Target, a cupin domain-containing protein from Enterocloster: MNLDEICRQLISSAPRQLEPGHPLGTRLLSVEYSKSAKEIKTYPLLSSQRIFFLCWDFCGRNQLRAAMYPAPDRFCYRFAFESGAKTQRHTHDYIELGYVVKGNFRQNISGKEIVFHEGDVCLIDKNCIHQDYLSCQDSLVLFFGIENRMFEEVMNEHITTEKIITFLQTALMKQNDLQQYIHFHLAANARKKIEPCLSLLLTELYENKIGAAYICRGLL

Starting design, a 68-residue minibinder: MKEYSKSFEFDGFVVDLILVIDDDGNPSSIIDIEATEDGLFPISFYFKNKDLIIKRFKEFIEELKKKQ

Modelled complex:
Amino acid sequence: MNLDEICRQLISSAPRQLEPGHPLGTRLLSVEYSKSAKEIKTYPLLSSQRIFFLCWDFCGRNQLRAAMYPAPDRFCYRFAFESGAKTQRHTHDYIELGYVVKGNFRQNISGKEIVFHEGDVCLIDKNCIHQDYLSCQDSLVLFFGIENRMFEEVMNEHITTEKIITFLQTALMKQNDLQQYIHFHLAANARKKIEPCLSLLLTELYENKIGAAYICRGLL
Amino acid sequence: MKEYSKSFEFDGFVVDLILVIDDDGNPSSIIDIEATEDGLFPISFYFKNKDLIIKRFKEFIEELKKKQ
């Protein structure tokens, strides 16, 4: 199965369907449409494994299916939204890596709209204020939330791919003054390398396996 | 919102350095990386050249301060 098929299977296999407004589901979307445009919400890492993925599947007709793994109850959250909707201004107390599996995706960074095309990667530092646009067109986006300390521990264990670990260490030490966001445009050859690794990571996190941290290092 | 940008080309990649200042005065840095040639890997390029890219961004910010 290719990556988009795996993502849809993982979402559709969730045994529990959460309705709009459910507390577990609203954390996946930051959907507190704040009545104050100035309010900024910070979301903690919710995974016991210190790594999680969040999948957003936009099916058209202004609907979103969202799932997060690992999760205690393995649920899918379905959410209907109005055109132009976006998440509340928010930050994460973790580093986020985003990948557009299918379609396009938009984010807002301090008023600037960033458009991601299929195959693009973003890397969002903790404390970076942003909003995500909810897509009215078919698109599929993966987000990985990664605890900073976990990367430091993995690096001390002397194992292979250093790219994310080096970036995350630098971000922790050098970004106190600036919020940092990196947009990578991936060509087909890079996508062929990264998508199999993402598929393995998704499977490990879905099954809540101990090896997920080592697979995450291999992706980078 | 205020936006400032500067681009440079290095080792087969175009790097856009973007500073965004929101309406409250909070700055954000955006780095945009794209290969100009086939077979190149932008993520690997960033981490290999991170110190140069950060240096170029700091220089960009200092240039902006002098224009104020």

The site centred on the target strand Y181–H185, the loop preceding it, the adjacent I109–K112 segment and helical residues near T170 and A190. The binder's third strand paired with the target strand, its helix lay against the target's I182 and F184, and its first two strands approached target K112. All structures and effects on binding were computed rather than measured. Each round altered the current lead, initially the starting design, and replacements were retained only where stated.

Round 1 combined D24Q and D32L and was far inferior by the score. Binder D24, in a loop, had formed a salt bridge with target K38, while D32, on the third strand, had touched target H183 and hydrogen-bonded to H185. Glutamine lacks the charge and leucine the hydrogen-bond acceptor. No reliable complex was predicted, and either change could have been responsible.

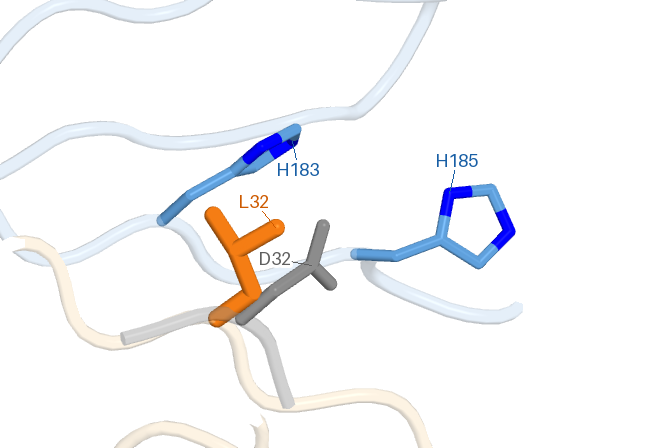
D32L beside target H183 and H185, with the old side chain in gray, the new one in orange and target residues in blue. Only one of the repeated predictions is pictured each time, with dashes for its possible hydrogen bonds; a bond that most other predictions lack is treated as absent in the text.

In round 2, V20K with S29V gave a far inferior score. V20, on the second strand, had rested against target S110 and K112, and S29, on the third, had paired through its backbone with target Q179 and Y181. The variant could not be placed with confidence. A lysine beside K112 might have been repelled, but this round did not separate the two replacements.

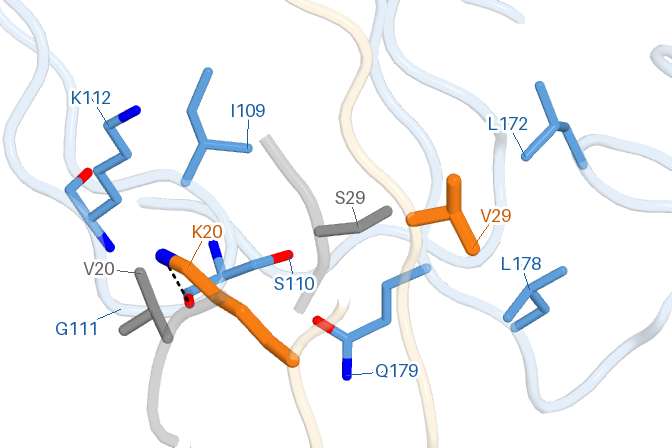
S29V and V20K near target S110, K112, L178 and Q179.

V20Y and G39T, tested in round 3, were inferior by the score. Tyrosine contacted target G111 and K112 instead of S110 and K112, while the loop threonine only grazed target N189 and K193. The binder shifted: its D38 reached target N189, but E3 and I18 lost their packing on target K112, and D22 its packing on S110. The ring may have been too bulky, although G39T could also have contributed.

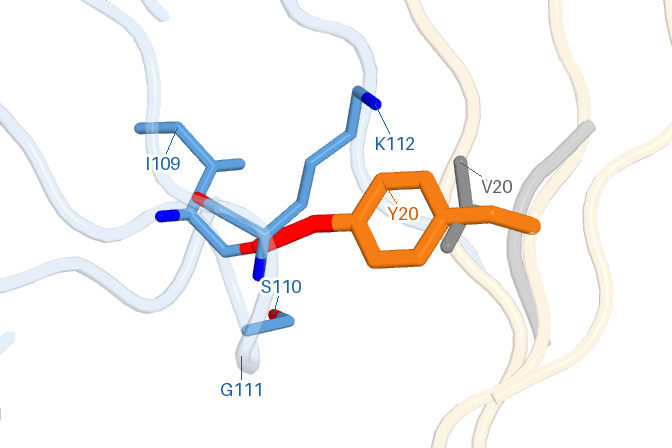
V20Y near target I109–K112, with the previous binder superimposed on the new pose.

Round 4 introduced S28G and S29R, and the score was superior. On the third strand, S28 had hydrogen-bonded to target S110 and Q179; glycine bonded to S110 through its backbone, as binder P27 now did too. R29 kept the pairing with target Y181 and exchanged the Q179 bonds for a hydrogen bond to the L178 backbone and packing against L178 and Q180. Binder I31 and F47 gained contacts with target Q180 and T170, respectively, while D32 left H183. Glycine plausibly let the strand settle against S110 as the long arginine reached along the target loop, though neither was tested alone. Both were retained in the current lead.

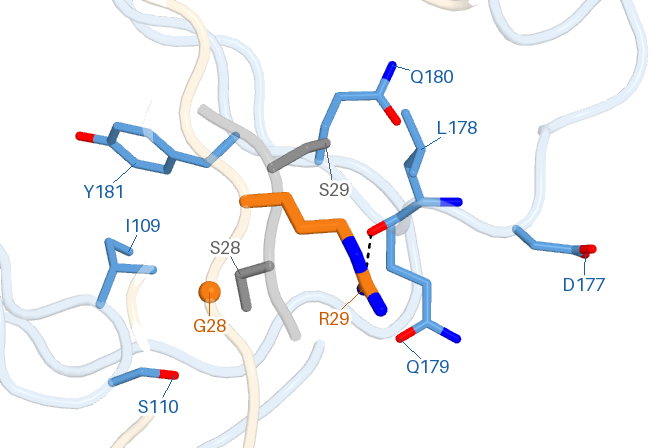
S28G and S29R with target I109, S110 and D177–Y181.

G28L, in round 5, proved far inferior by the score. Leucine packed against target I109 and Q180, but the backbone bond from position 28 to S110 disappeared and the binder moved. Although D32 regained target H183, the P27 bond to target S110, the D22 salt bridge to R89 and the I30 contact with I109 were all lost. There appeared to be little room for a large side chain here.

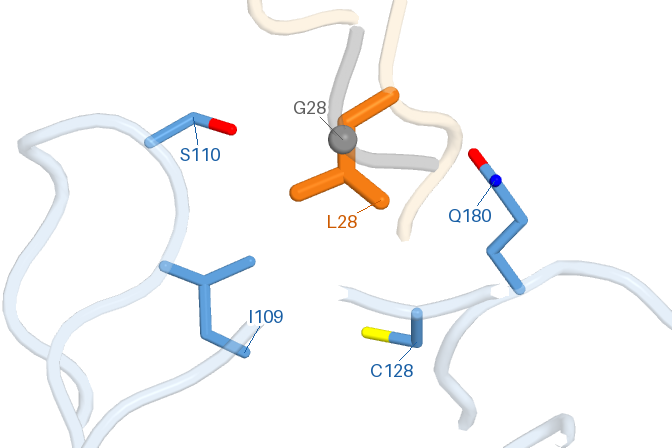
G28L among target I109, S110, C128 and Q180.

Round 6 made the replacement F57P, with a far inferior score. F57 had projected from the binder helix onto target L178, and without it no dependable pose emerged. Proline removes both the ring and a backbone hydrogen-bond donor, so it probably disrupted the helix as well as the contact.

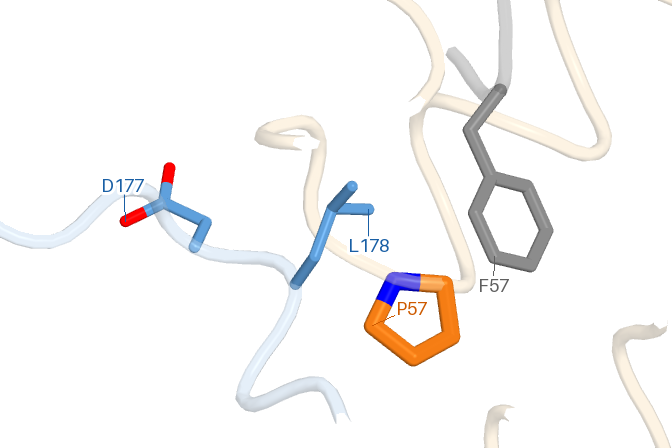
F57P near target D177 and L178, with the variant superimposed on the earlier pose.

In round 7, F47I was superior by the score. The phenylalanine, on the binder helix, had touched target T166, F167 and T170, whereas isoleucine packed on A171. A compact hydrophobic side chain may have fitted this helical surface more easily, though the contacts alone did not explain the gain. F47I joined S28G and S29R in the current lead.

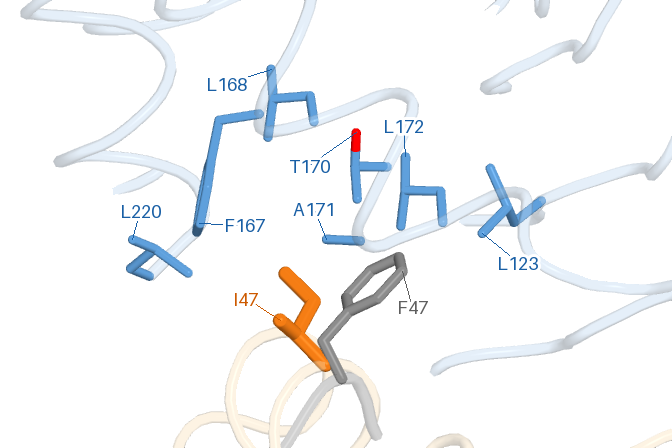
F47I with target L123, F167, T170 and A171.

The score for D22Y, in round 8, was far inferior. On the second strand, D22 had formed a salt bridge with target R89 and packed on S110. The variant yielded no trustworthy complex, presumably because tyrosine both removed the complementary charge and added bulk beside the target loop.

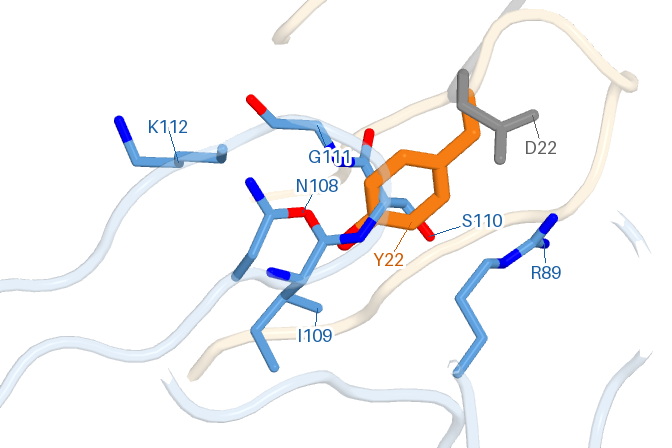
D22Y near target R89 and N108–K112, with the variant overlaid on the earlier pose.

Round 9 paired D22T with F57Y and was inferior by the score. T22 still touched target S110 but had no salt bridge, and Y57 preserved the helix contact with target L178. Binder D24 took up a salt bridge to target R89 and V20 reached S110, while I31 lost Q180. The milder decline than with D22Y suggested that a small neutral residue was easier to accommodate, but the share due to F57Y was unknown.

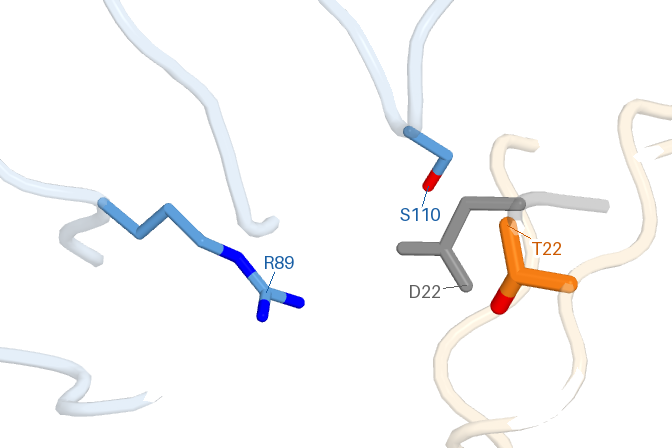
D22T beside target R89 and S110.

E34R, in round 10, was about equivalent by the score. At the end of the third strand, arginine lay against target H185 just as glutamate had. Reversing the charge made little difference, suggesting that this contact did not depend on electrostatics.

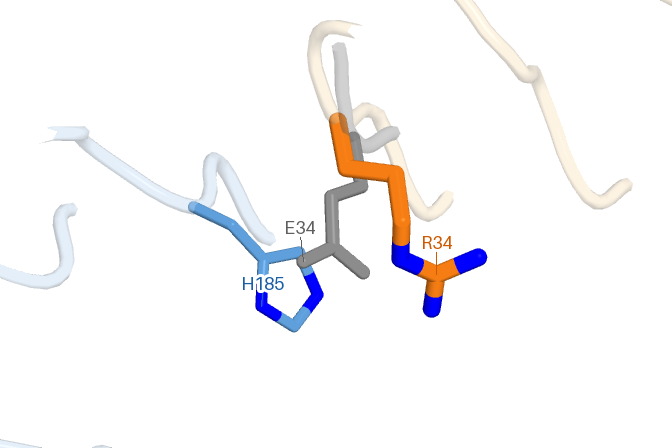
E34R beside target H185.

In round 11, Y46F received an inferior score. The ring on the binder helix still packed against target I182 and F184, but the hydrogen bond to Q180 was gone. Because only the hydroxyl was removed, that polar contact was the likely source of tyrosine's advantage.

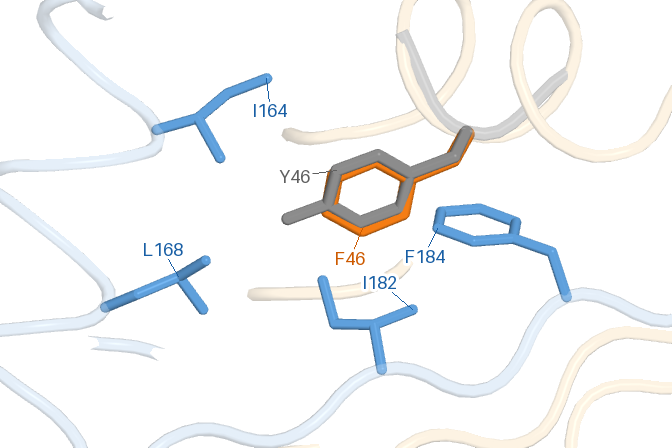
Y46F near target I164, L168, I182 and F184, with the previous binder superimposed on the new pose.

I33N followed in round 12 and was far inferior by the score. I33 had paired through its backbone with target H183 and H185 while its side chain packed on F184. No convincing pose was obtained. Asparagine is poorly suited both to β-strands and to an aromatic surface, and either mismatch could have undermined the pairing.

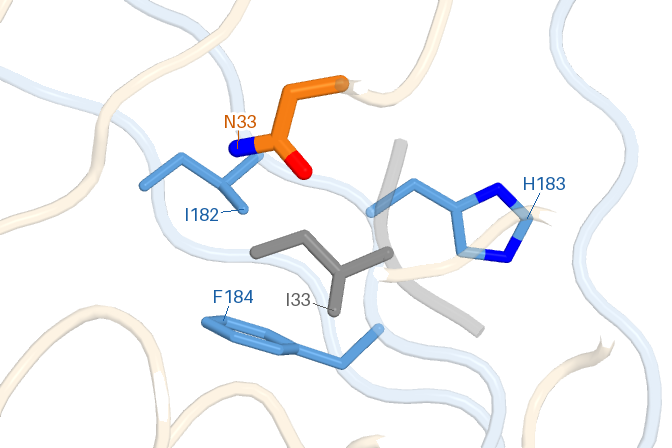
I33N near target I182–F184, with the variant placed on the earlier pose.

Round 13, comprising P27V and I33V, left the score essentially unchanged. V33 kept the backbone pairing with target H183 and H185 and the packing on F184, consistent with a need for a hydrophobic, strand-forming residue. Earlier in the strand, V27 only brushed target S110, and the backbone bonds to it from binder positions 26 and 27 were lost at no evident net cost.

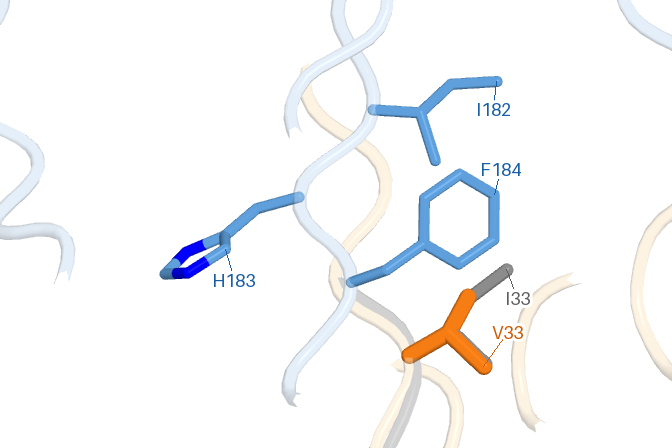
I33V beside target I182, H183 and F184.

With E34D in round 14, the score was comparable to that of the current lead. The shorter aspartate still contacted target H185. Together with E34R, this indicated that the strand end tolerated differences in both length and charge.

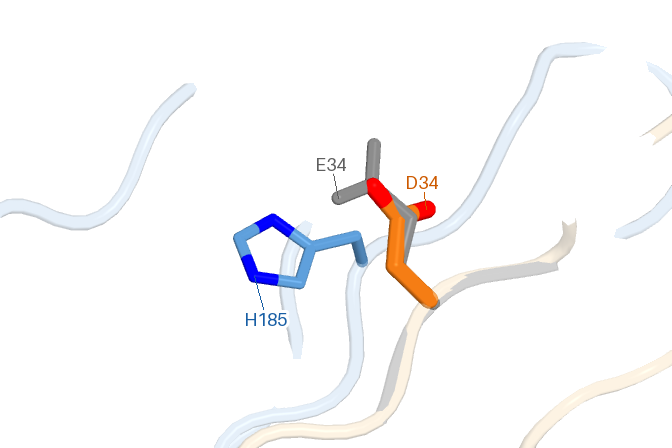
E34D next to target H185.

Round 15 tested V20K alone, which was far inferior by the score. Valine had packed against target K112, and lysine left the binder without a credible pose. V20K was therefore sufficient for an outcome like that of round 2, and S29V need not have been harmful. Repulsion from K112 was a plausible cause, and the V20Y result hinted that size also mattered.

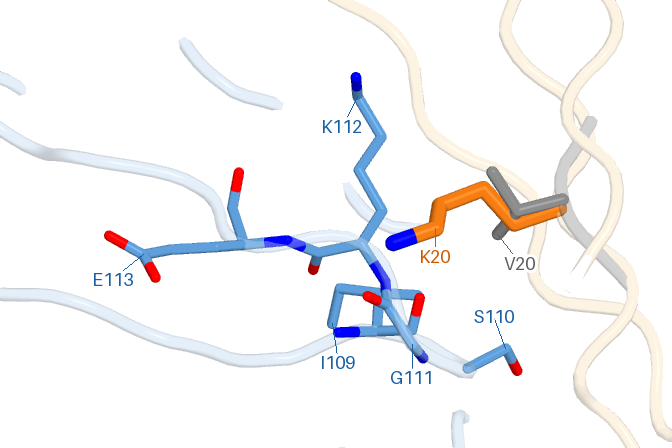
V20K near target I109–E113, with the variant overlaid on the earlier pose.

K50E, in round 16, was roughly level by the score. The helix lysine had hydrogen-bonded to the backbone of target T170 and A171 and packed on A171. Glutamate lost those bonds but touched A171 and K174, and binder D24 gained a salt bridge to target R89. The new contacts may have offset the loss.

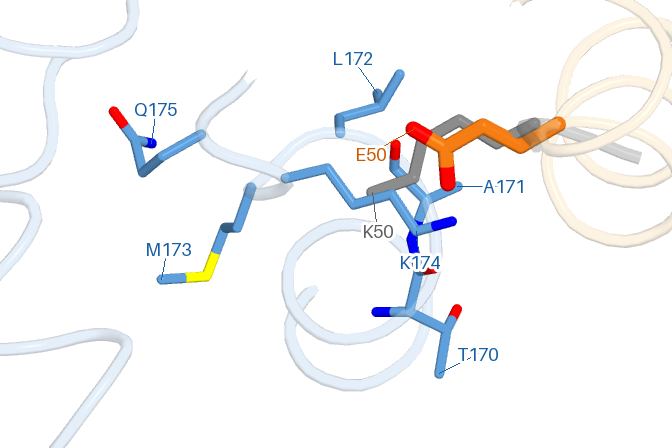
K50E alongside target T170–Q175.

In round 17, I30M with I54V was far inferior by the score. On the third strand, methionine kept the contacts with target I109 and Y181 and added K112; on the helix, position 54 moved from target L178 to N176. Binder R29 gained a bond to the target D177 backbone, but binder residues 26–28 all lost their backbone bonds to target S110. Altered packing may have drawn this segment away, though neither replacement could be singled out.

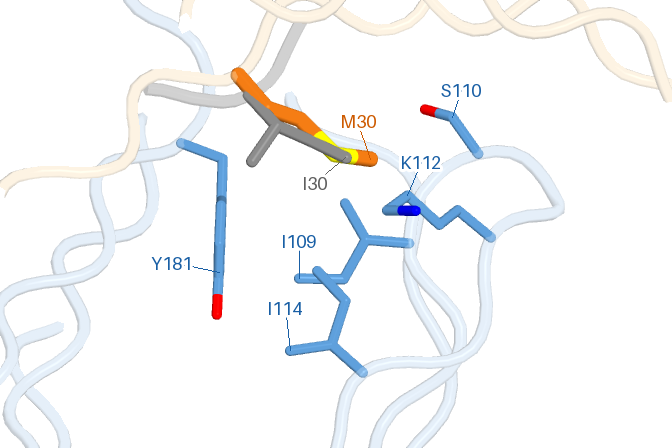
I30M among target I109, S110, K112, I114 and Y181.

Round 18 combined D32I and K50Y, and the score was far inferior. Isoleucine could not reproduce the D32 hydrogen bond to target H185, and tyrosine put a bulky ring where K50 had bonded to the target backbone at T170 and A171. The complex was not confidently predicted. The parallel with round 1, and the tolerance of K50E, cast suspicion on position 32, but neither of its replacements was isolated.

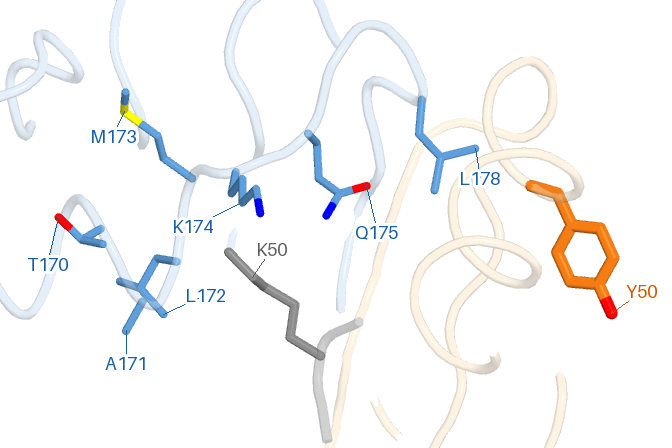
K50Y near target T170–Q175 and L178, with the variant superimposed on the earlier pose.

The best design overall came from round 7 and carried S28G, S29R and F47I. It was far superior to the start by the score, and its interface was predicted with confidence.

Final sequence: MKEYSKSFEFDGFVVDLILVIDDDGNPGRIIDIEATEDGLFPISFYIKNKDLIIKRFKEFIEELKKKQ

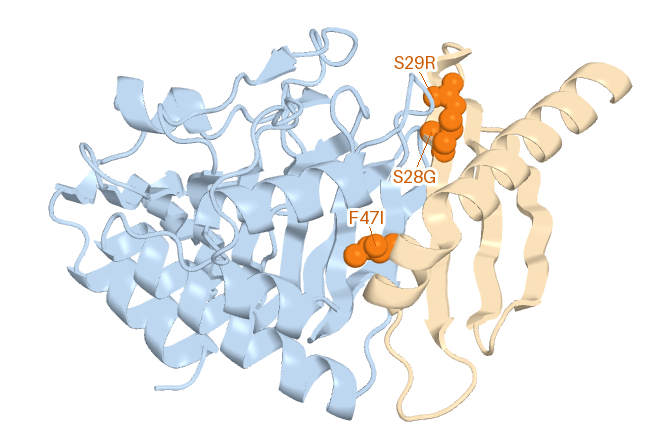
The whole final complex, with the target in pale blue, the binder in pale orange and side chains that differ from the start as orange spheres.

Overall, the predictions favored a binder strand at positions 29–33 paired with target Y181–H185, with isoleucine or valine at 33 against F184. Glycine at 28 beside target S110 and arginine at 29 along L178 were favored together. On the helix, they favored tyrosine at 46, bonded to target Q180, and isoleucine at 47 against A171. On the second strand, they favored a small hydrophobic residue at 20 beside target K112 and aspartate at 22 facing R89. Less certain evidence supported keeping D32, I30 and I54, whereas position 34 accepted either charge and position 50 either lysine or glutamate. The predictions disfavored lysine at 20, bulky side chains at 22 and 28, asparagine at 33 and proline at 57, where the helix met target L178.